# Designing a small binder for a PhoU family protein

The target is a PhoU family protein of the phosphate signaling complex from Mycobacteroides abscessus. Its binding site lies almost entirely on helices, and the binder is a 64-residue miniprotein with two helices of its own.

Target sequence: MLALQAPVASELRAVVATIHIVGNIDRMAGLAANVGRMALRESPRVTLPGDVRDLVVEMSLAAGHSAQNARCAIERGDPLFARQMEQEDGRMNILHRELFEVVMQPRWPHGCAAAADLVLIGRFYERFADHAVDIARQVYFQATGDHMAPLPQSH

Starting binder: MKEKKLFKKADELLEEIVDKKEEIIEKAGKLDPKEFYKLVSEFLDVAVEHAKIVQKIQKLKKKK

Predicted structure:
Amino acid sequence: MLALQAPVASELRAVVATIHIVGNIDRMAGLAANVGRMALRESPRVTLPGDVRDLVVEMSLAAGHSAQNARCAIERGDPLFARQMEQEDGRMNILHRELFEVVMQPRWPHGCAAAADLVLIGRFYERFADHAVDIARQVYFQATGDHMAPLPQSH
Amino acid sequence: MKEKKLFKKADELLEEIVDKKEEIIEKAGKLDPKEFYKLVSEFLDVAVEHAKIVQKIQKLKKKK
């Protein structure tokens, strides 16, 4: 039984990580399609105030950074980098909450259709980033055999 | 970049995203890990470029 436990365990982790990453890729592609459709519909037909548009722009940036960081985690194969990426995901959650608060204000002046579109686009960006982070979690799991625990809060 | 060119580019990149996703799904059980992760990295590259184009489109709405 030469080294069968160690090679088998590593090969099993690679299979599990592959299955999860494929699922994340499939969902990210669908979310990107939803964002693209909403951007086309929104751009020519809806004028939004600067503060709302700024939030949506910042969310698209954060989603792009999450995808870029997942790519970097894969290329480096470094579980420490994958962990650092999870810290940076908190920005998306803050932006998503801020967008929801703006849209849900009592005197929202842009109509229900615009509010519904913004709630959906915010959720698409937040979930896209979550899937990118999960790819990094699979890189961590494949490298270490452990699931990535949340990092301690600084205060 | 003209607004119409940005929309066309976004559509092209989305098609690439979908095509790369389908390739990953088809080949996932058939590739060694290095080749699999290369395809995943390529998918993420296209996703990053798509996000940049969508951001530019959204900034155009801000300037109105």

Every structure and binding outcome here comes from computational prediction, not measurement. Each round swaps binder residues in the best design so far, and the swaps carry forward only if the variant is predicted to be better.

## Both helices around target Ile25

Do serine 41 to tryptophan and phenylalanine 43 to arginine favour binding? They are predicted to disfavour it strongly. Ser41 starts out hydrogen-bonded to target Arg71 and Glu75, while Phe43 rests on target Ile25, Met28 and Ala29. The variant has no reliable pose, but a charge on that nonpolar patch, or tryptophan's bulk, could be responsible.

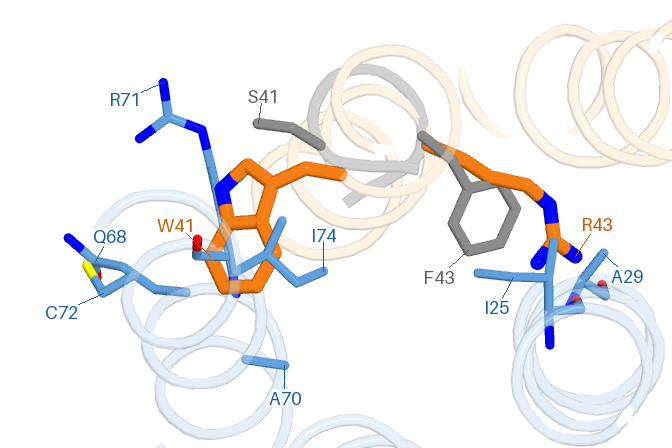
Serine 41 to tryptophan and phenylalanine 43 to arginine, overlaid on the earlier pose near target Ile25 and Arg71, with old side chains gray, new ones orange and target residues blue. Only one of the repeated predictions is pictured each time, with dashes for its possible hydrogen bonds; the text counts only contacts that most of the models share.

Does a variant with isoleucine 17 to valine and lysine 21 to methionine outperform the starting design? No, it is predicted to do far worse. Ile17 lies against target Ala29, and Lys21 forms a salt bridge with target Asp26. Methionine cannot make that charge pair and valine has less reach, though without a trustworthy pose neither can be singled out.

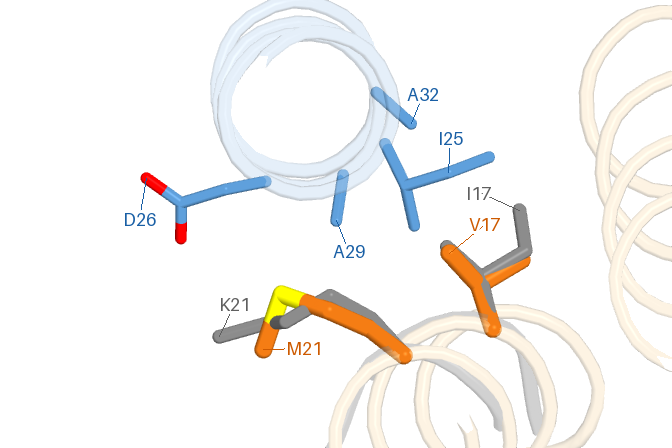
Lysine 21 to methionine and isoleucine 17 to valine, near target Ile25, Asp26 and Ala29.

## The two ends of the site

Do proline 33 to glutamine, glutamine 58 to glutamate and lysine 62 to glycine leave binding unchanged? No, predicted binding goes up, and all three carry forward. Pro33 has no steady partner, whereas Gln33 touches target Ala14 and hydrogen-bonds to Thr18 and Gln142.

At the second helix's other end, Glu58 trades hydrogen bonds with target Ser60 and Tyr125 for contact with Val56 and a salt bridge to Arg45, which later models lack. Gly62 gives up a salt bridge to target Asp54, while its backbone bonds to Arg53. Any of the three swaps could contribute.

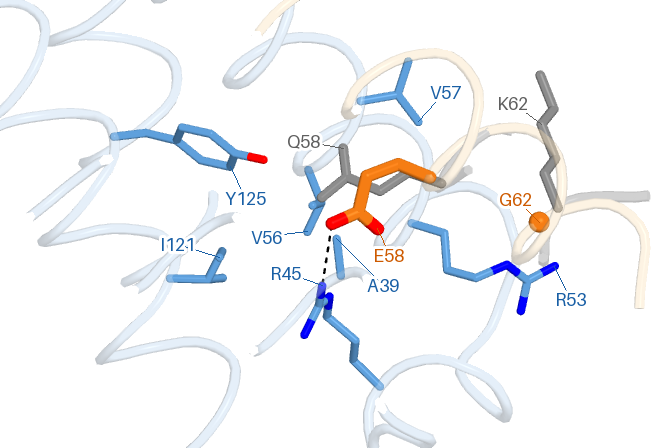
Glutamine 58 to glutamate and lysine 62 to glycine, near target Arg45, Arg53 and Val56.

How do leucine 14 to tryptophan and phenylalanine 36 to asparagine alter the interaction? It is greatly diminished in the prediction. Trp14 keeps target Ala33 but exchanges Ala32 for Arg37. Phe36 covers target Thr18, Ile21 and Val22, whereas Asn36 only grazes Thr18, and the binder's Gln33 loses its bond there. Uncovering this largely nonpolar surface is a plausible cost.

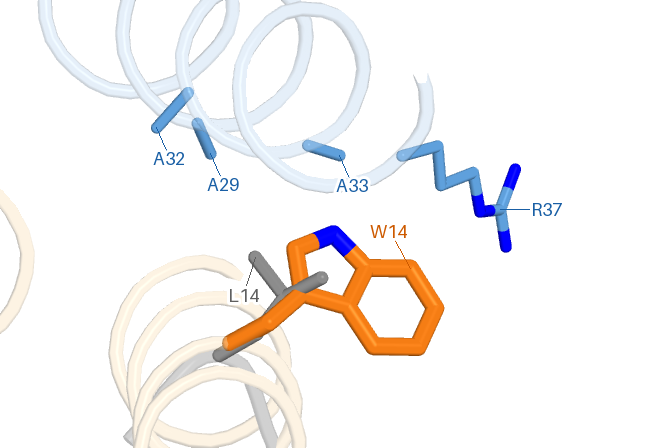
Leucine 14 to tryptophan, near target Ala32, Ala33 and Arg37.

## The long face and its margins

Would serine 41 to methionine and valine 48 to threonine make the binder better? Probably, yes: the prediction improves, and both carry forward. Met41 replaces a hydrogen bond to target Glu75 with packing along Arg71, Ile74 and Glu75; even charged side chains offer carbon stems to lean on. Thr48 exchanges packing against target Ala67 and Gln68 for a hydrogen bond to the Gln68 backbone. Either could explain the gain.

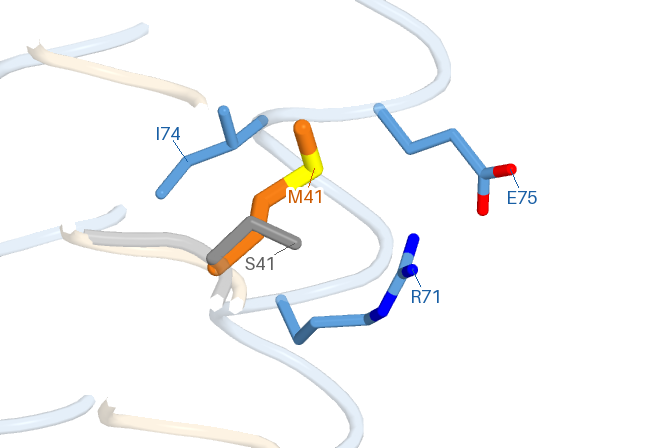
Serine 41 to methionine, beside target Arg71, Ile74 and Glu75.

Do phenylalanine 7 to lysine and isoleucine 24 to valine favour or disfavour binding? Neither, according to the prediction. Lys7 keeps the contact with target Leu40 and adds a hydrogen bond to its backbone, while Val24 settles against target Ile25, which Ile24 only brushes. A ring seems unnecessary at position 7.

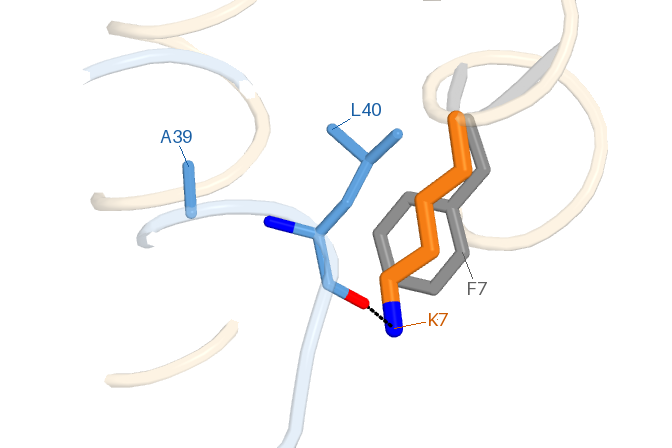
Phenylalanine 7 to lysine, beside target Ala39 and Leu40.

Does a variant with tyrosine 37 to asparagine and lysine 59 to isoleucine outperform the best design so far? No, they are predicted to perform alike. Ile59 touches target Val57 as lysine does. Asn37 retains target Ile74 but loses Ile21, Val139 and a hydrogen bond to Gln142, and the binder's Gln33 also loses contacts. Why this costs so little is unclear.

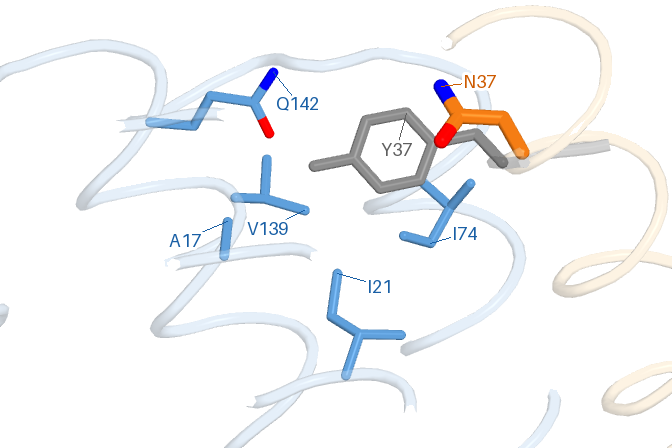
Tyrosine 37 to asparagine, near target Ile21, Ile74, Val139 and Gln142.

Do valine 40 to alanine, leucine 44 to phenylalanine and lysine 59 to isoleucine leave binding unchanged? Yes, roughly, in the model. Ala40 loses valine's snug fit against target Ile21 and Ile74. Phe44 keeps leucine's partners and also reaches target Ile25, Met28, Ile74 and Ile135, while Ile59 stays on Val57. The larger side chain may compensate for its smaller neighbour.

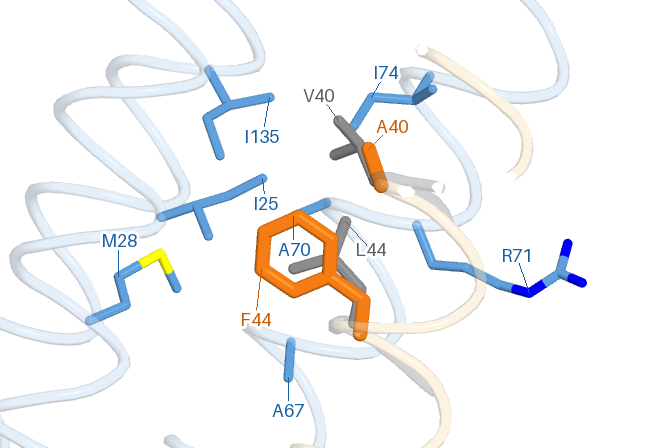
Leucine 44 to phenylalanine and valine 40 to alanine, near target Ile25, Met28, Ala67 and Ile74.

How do leucine 44 to valine, alanine 51 to leucine and isoleucine 57 to leucine alter the interaction? Its predicted strength stays about the same. Val44 keeps target Ala67 but loses Ala70 and Arg71, and the binder's Thr48 loses its hydrogen bond. Leu51 reaches beyond alanine to target Ala63, Tyr125 and Phe128, while Leu57 stays on Ala39. Gains and losses may cancel.

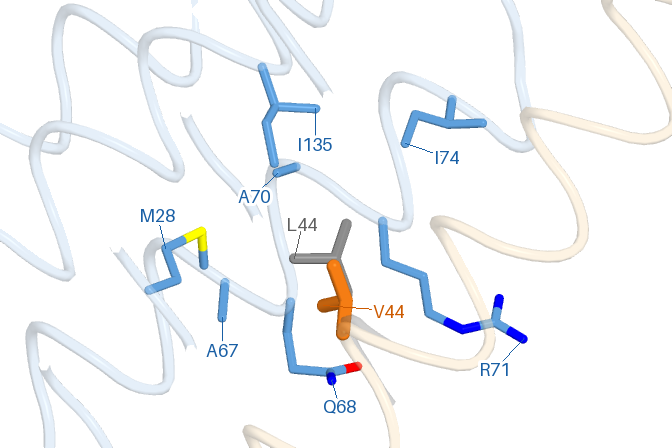
Leucine 44 to valine, near target Ala67, Ala70 and Arg71.

## The binder's loop and flanking helices

Would alanine 28 to glutamine and phenylalanine 43 to tyrosine make the binder better? Probably not; predicted binding looks unchanged. In the loop, Gln28 makes fuller contact with target Val22. Tyr43 packs against only Ile25 of phenylalanine's target partners, but hydrogen-bonds to the backbone of Ile25 and Ala29. An uncharged ring seems acceptable here even with a polar tip.

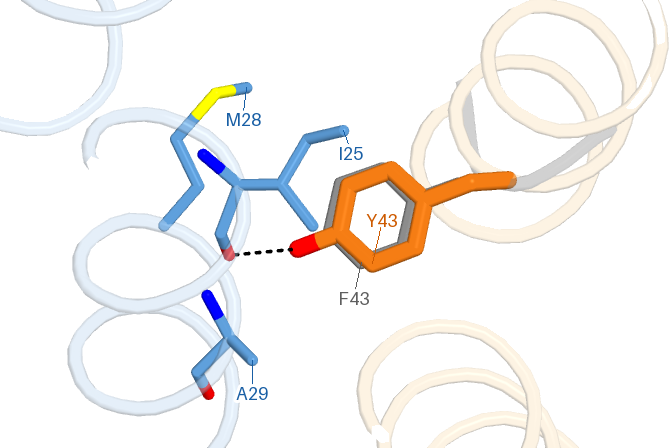
Phenylalanine 43 to tyrosine, beside target Ile25, Met28 and Ala29.

Do methionine 41 to isoleucine and glutamine 55 to tyrosine favour binding? They are predicted to make little difference. Ile41 still lies along target Arg71, Ile74 and Glu75, and Tyr55 still meets target Val57 and Leu61. Both surfaces appear to accept more than one shape.

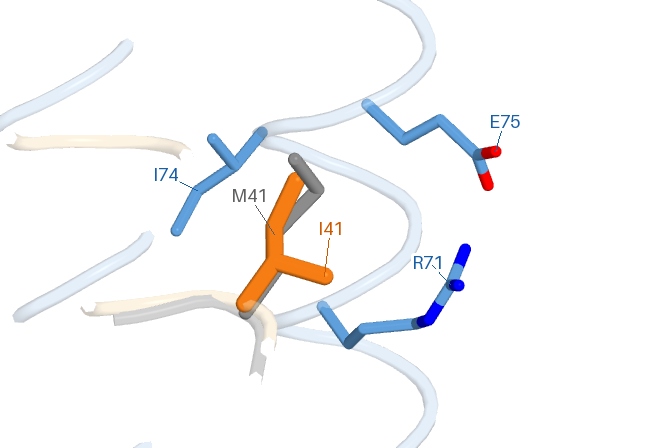
Methionine 41 to isoleucine, beside target Arg71, Ile74 and Glu75.

Does a variant with isoleucine 24 to valine and lysine 59 to alanine outperform the best design so far? No, their predictions are similar. Val24 again meets target Ile25, Ala59 nearly loses target Val57, and the binder's Gln33 drops its bond to target Gln142. Position 59 probably contributes little.

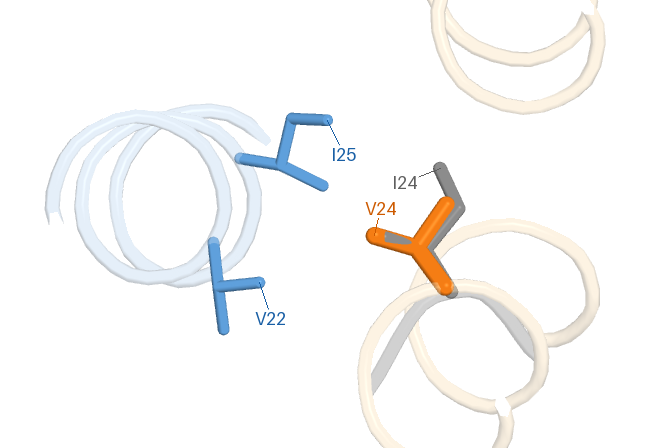
Isoleucine 24 to valine, beside target Val22 and Ile25.

Do phenylalanine 36 to tyrosine and glutamate 58 to proline leave binding unchanged? No, predicted binding falls sharply. Tyr36 keeps target Thr18 but loses Ile21 and Val22, and the binder's Gln33 loses target Ala14 and Thr18. Pro58 leaves target Val56. The added hydroxyl may suit the nonpolar patch poorly, but proline, lacking a backbone NH, could also disrupt the helix.

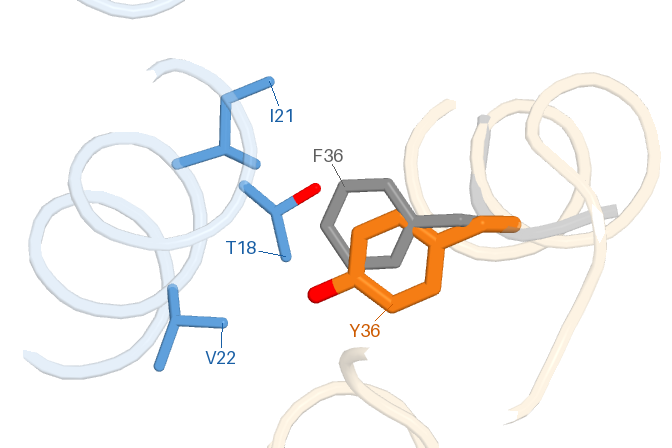
Phenylalanine 36 to tyrosine, beside target Thr18, Ile21 and Val22.

## The outer parts of the interface

How do isoleucine 24 to valine and glutamine 55 to alanine alter the interaction? The prediction leaves it essentially unaltered. Val24 rests on target Ile25, and Ala55 keeps target Leu61 but loses Val57. Elsewhere, the binder's Gln33 and Lys59 shed contacts while its Ala51 backbone bonds to target Ser60. Position 55 apparently needs no long side chain.

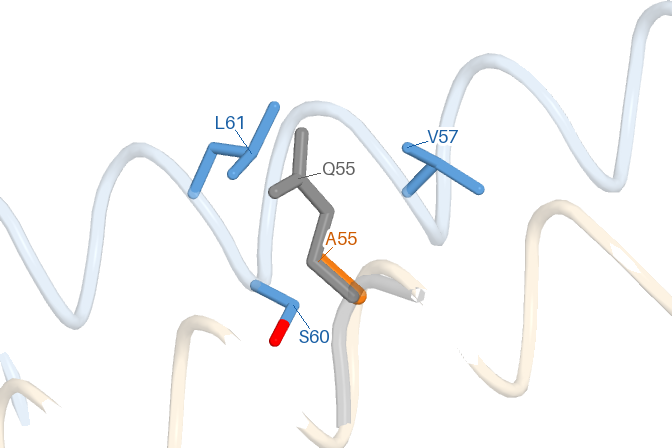
Glutamine 55 to alanine, near target Val57, Ser60 and Leu61.

Would phenylalanine 7 to lysine, glutamate 42 to serine and lysine 59 to isoleucine make the binder better? Probably not; the prediction stays level. Lys7 again touches and hydrogen-bonds to target Leu40, Ile59 keeps target Val57, and neither residue at position 42 has a steady partner.

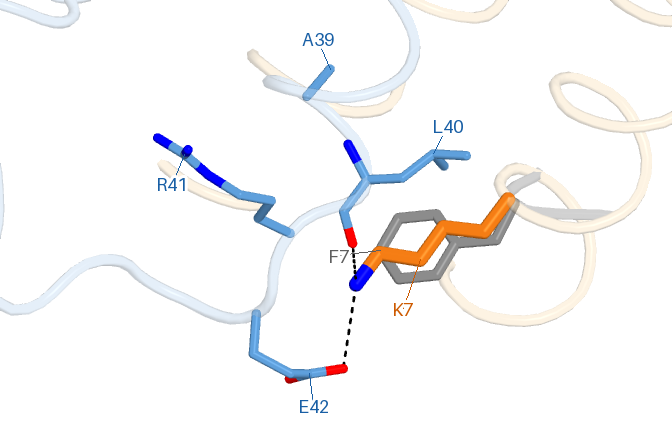
Phenylalanine 7 to lysine, near target Ala39, Leu40 and Arg41.

Do tyrosine 37 to glutamate, glutamine 55 to histidine and glutamate 58 to lysine favour binding? They are predicted to disfavour it. Glu37 retains only target Ile74, His55 loses target Leu61, Lys58 stays on target Val56, and the binder's Gln33 loses contacts. Asn37 has similar losses without a penalty, so charge may matter: a negative one beside nonpolar Ile74, or a positive one near target Arg45.

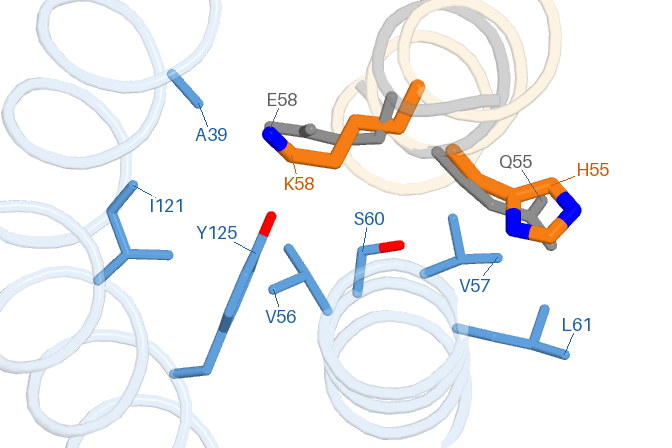
Glutamate 58 to lysine and glutamine 55 to histidine, near target Val56, Val57 and Leu61.

## What this target wants

The best design overall carries Gln33, Met41, Thr48, Glu58 and Gly62. It is predicted to bind better than the start, with a confidently modelled interface.

Final binder: MKEKKLFKKADELLEEIVDKKEEIIEKAGKLDQKEFYKLVMEFLDVATEHAKIVQKIEKLKGKK

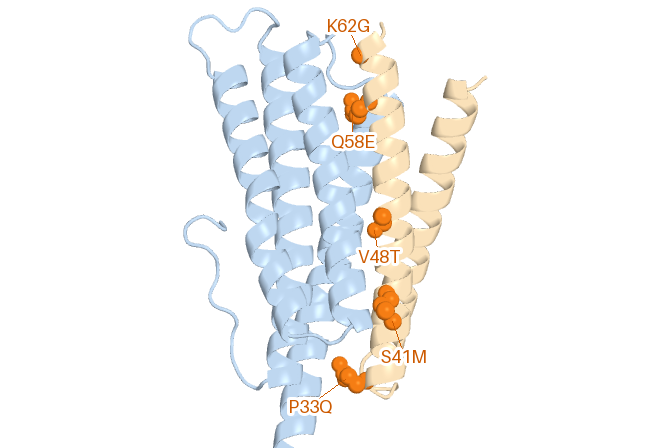
The whole final complex, with the target pale blue, the binder pale orange and side chains that differ from the start as orange spheres.

The predictions favour a largely nonpolar face on the binder's second helix: phenylalanine at 36 over target Ile21 and Val22, an uncharged ring at 43 against target Ile25, hydrophobic packing from 40 and 44, and methionine or isoleucine at 41 beside target Ile74.

Polar contacts surround that face in the favoured design. Binder Lys21 pairs with target Asp26 and binder Asp45 with target Arg71, while the binder's Gln33 and Thr48 supply hydrogen bonds. Binder positions 7, 24, 42, 55 and 59 look more forgiving.

The predictions argue against variants that replace Phe36, remove the charge at 21, put charge at 37 or 43, put tryptophan at 14 or 41, or place proline or lysine at 58. Each of these swaps comes with others, so the warnings apply most firmly to the combinations tried.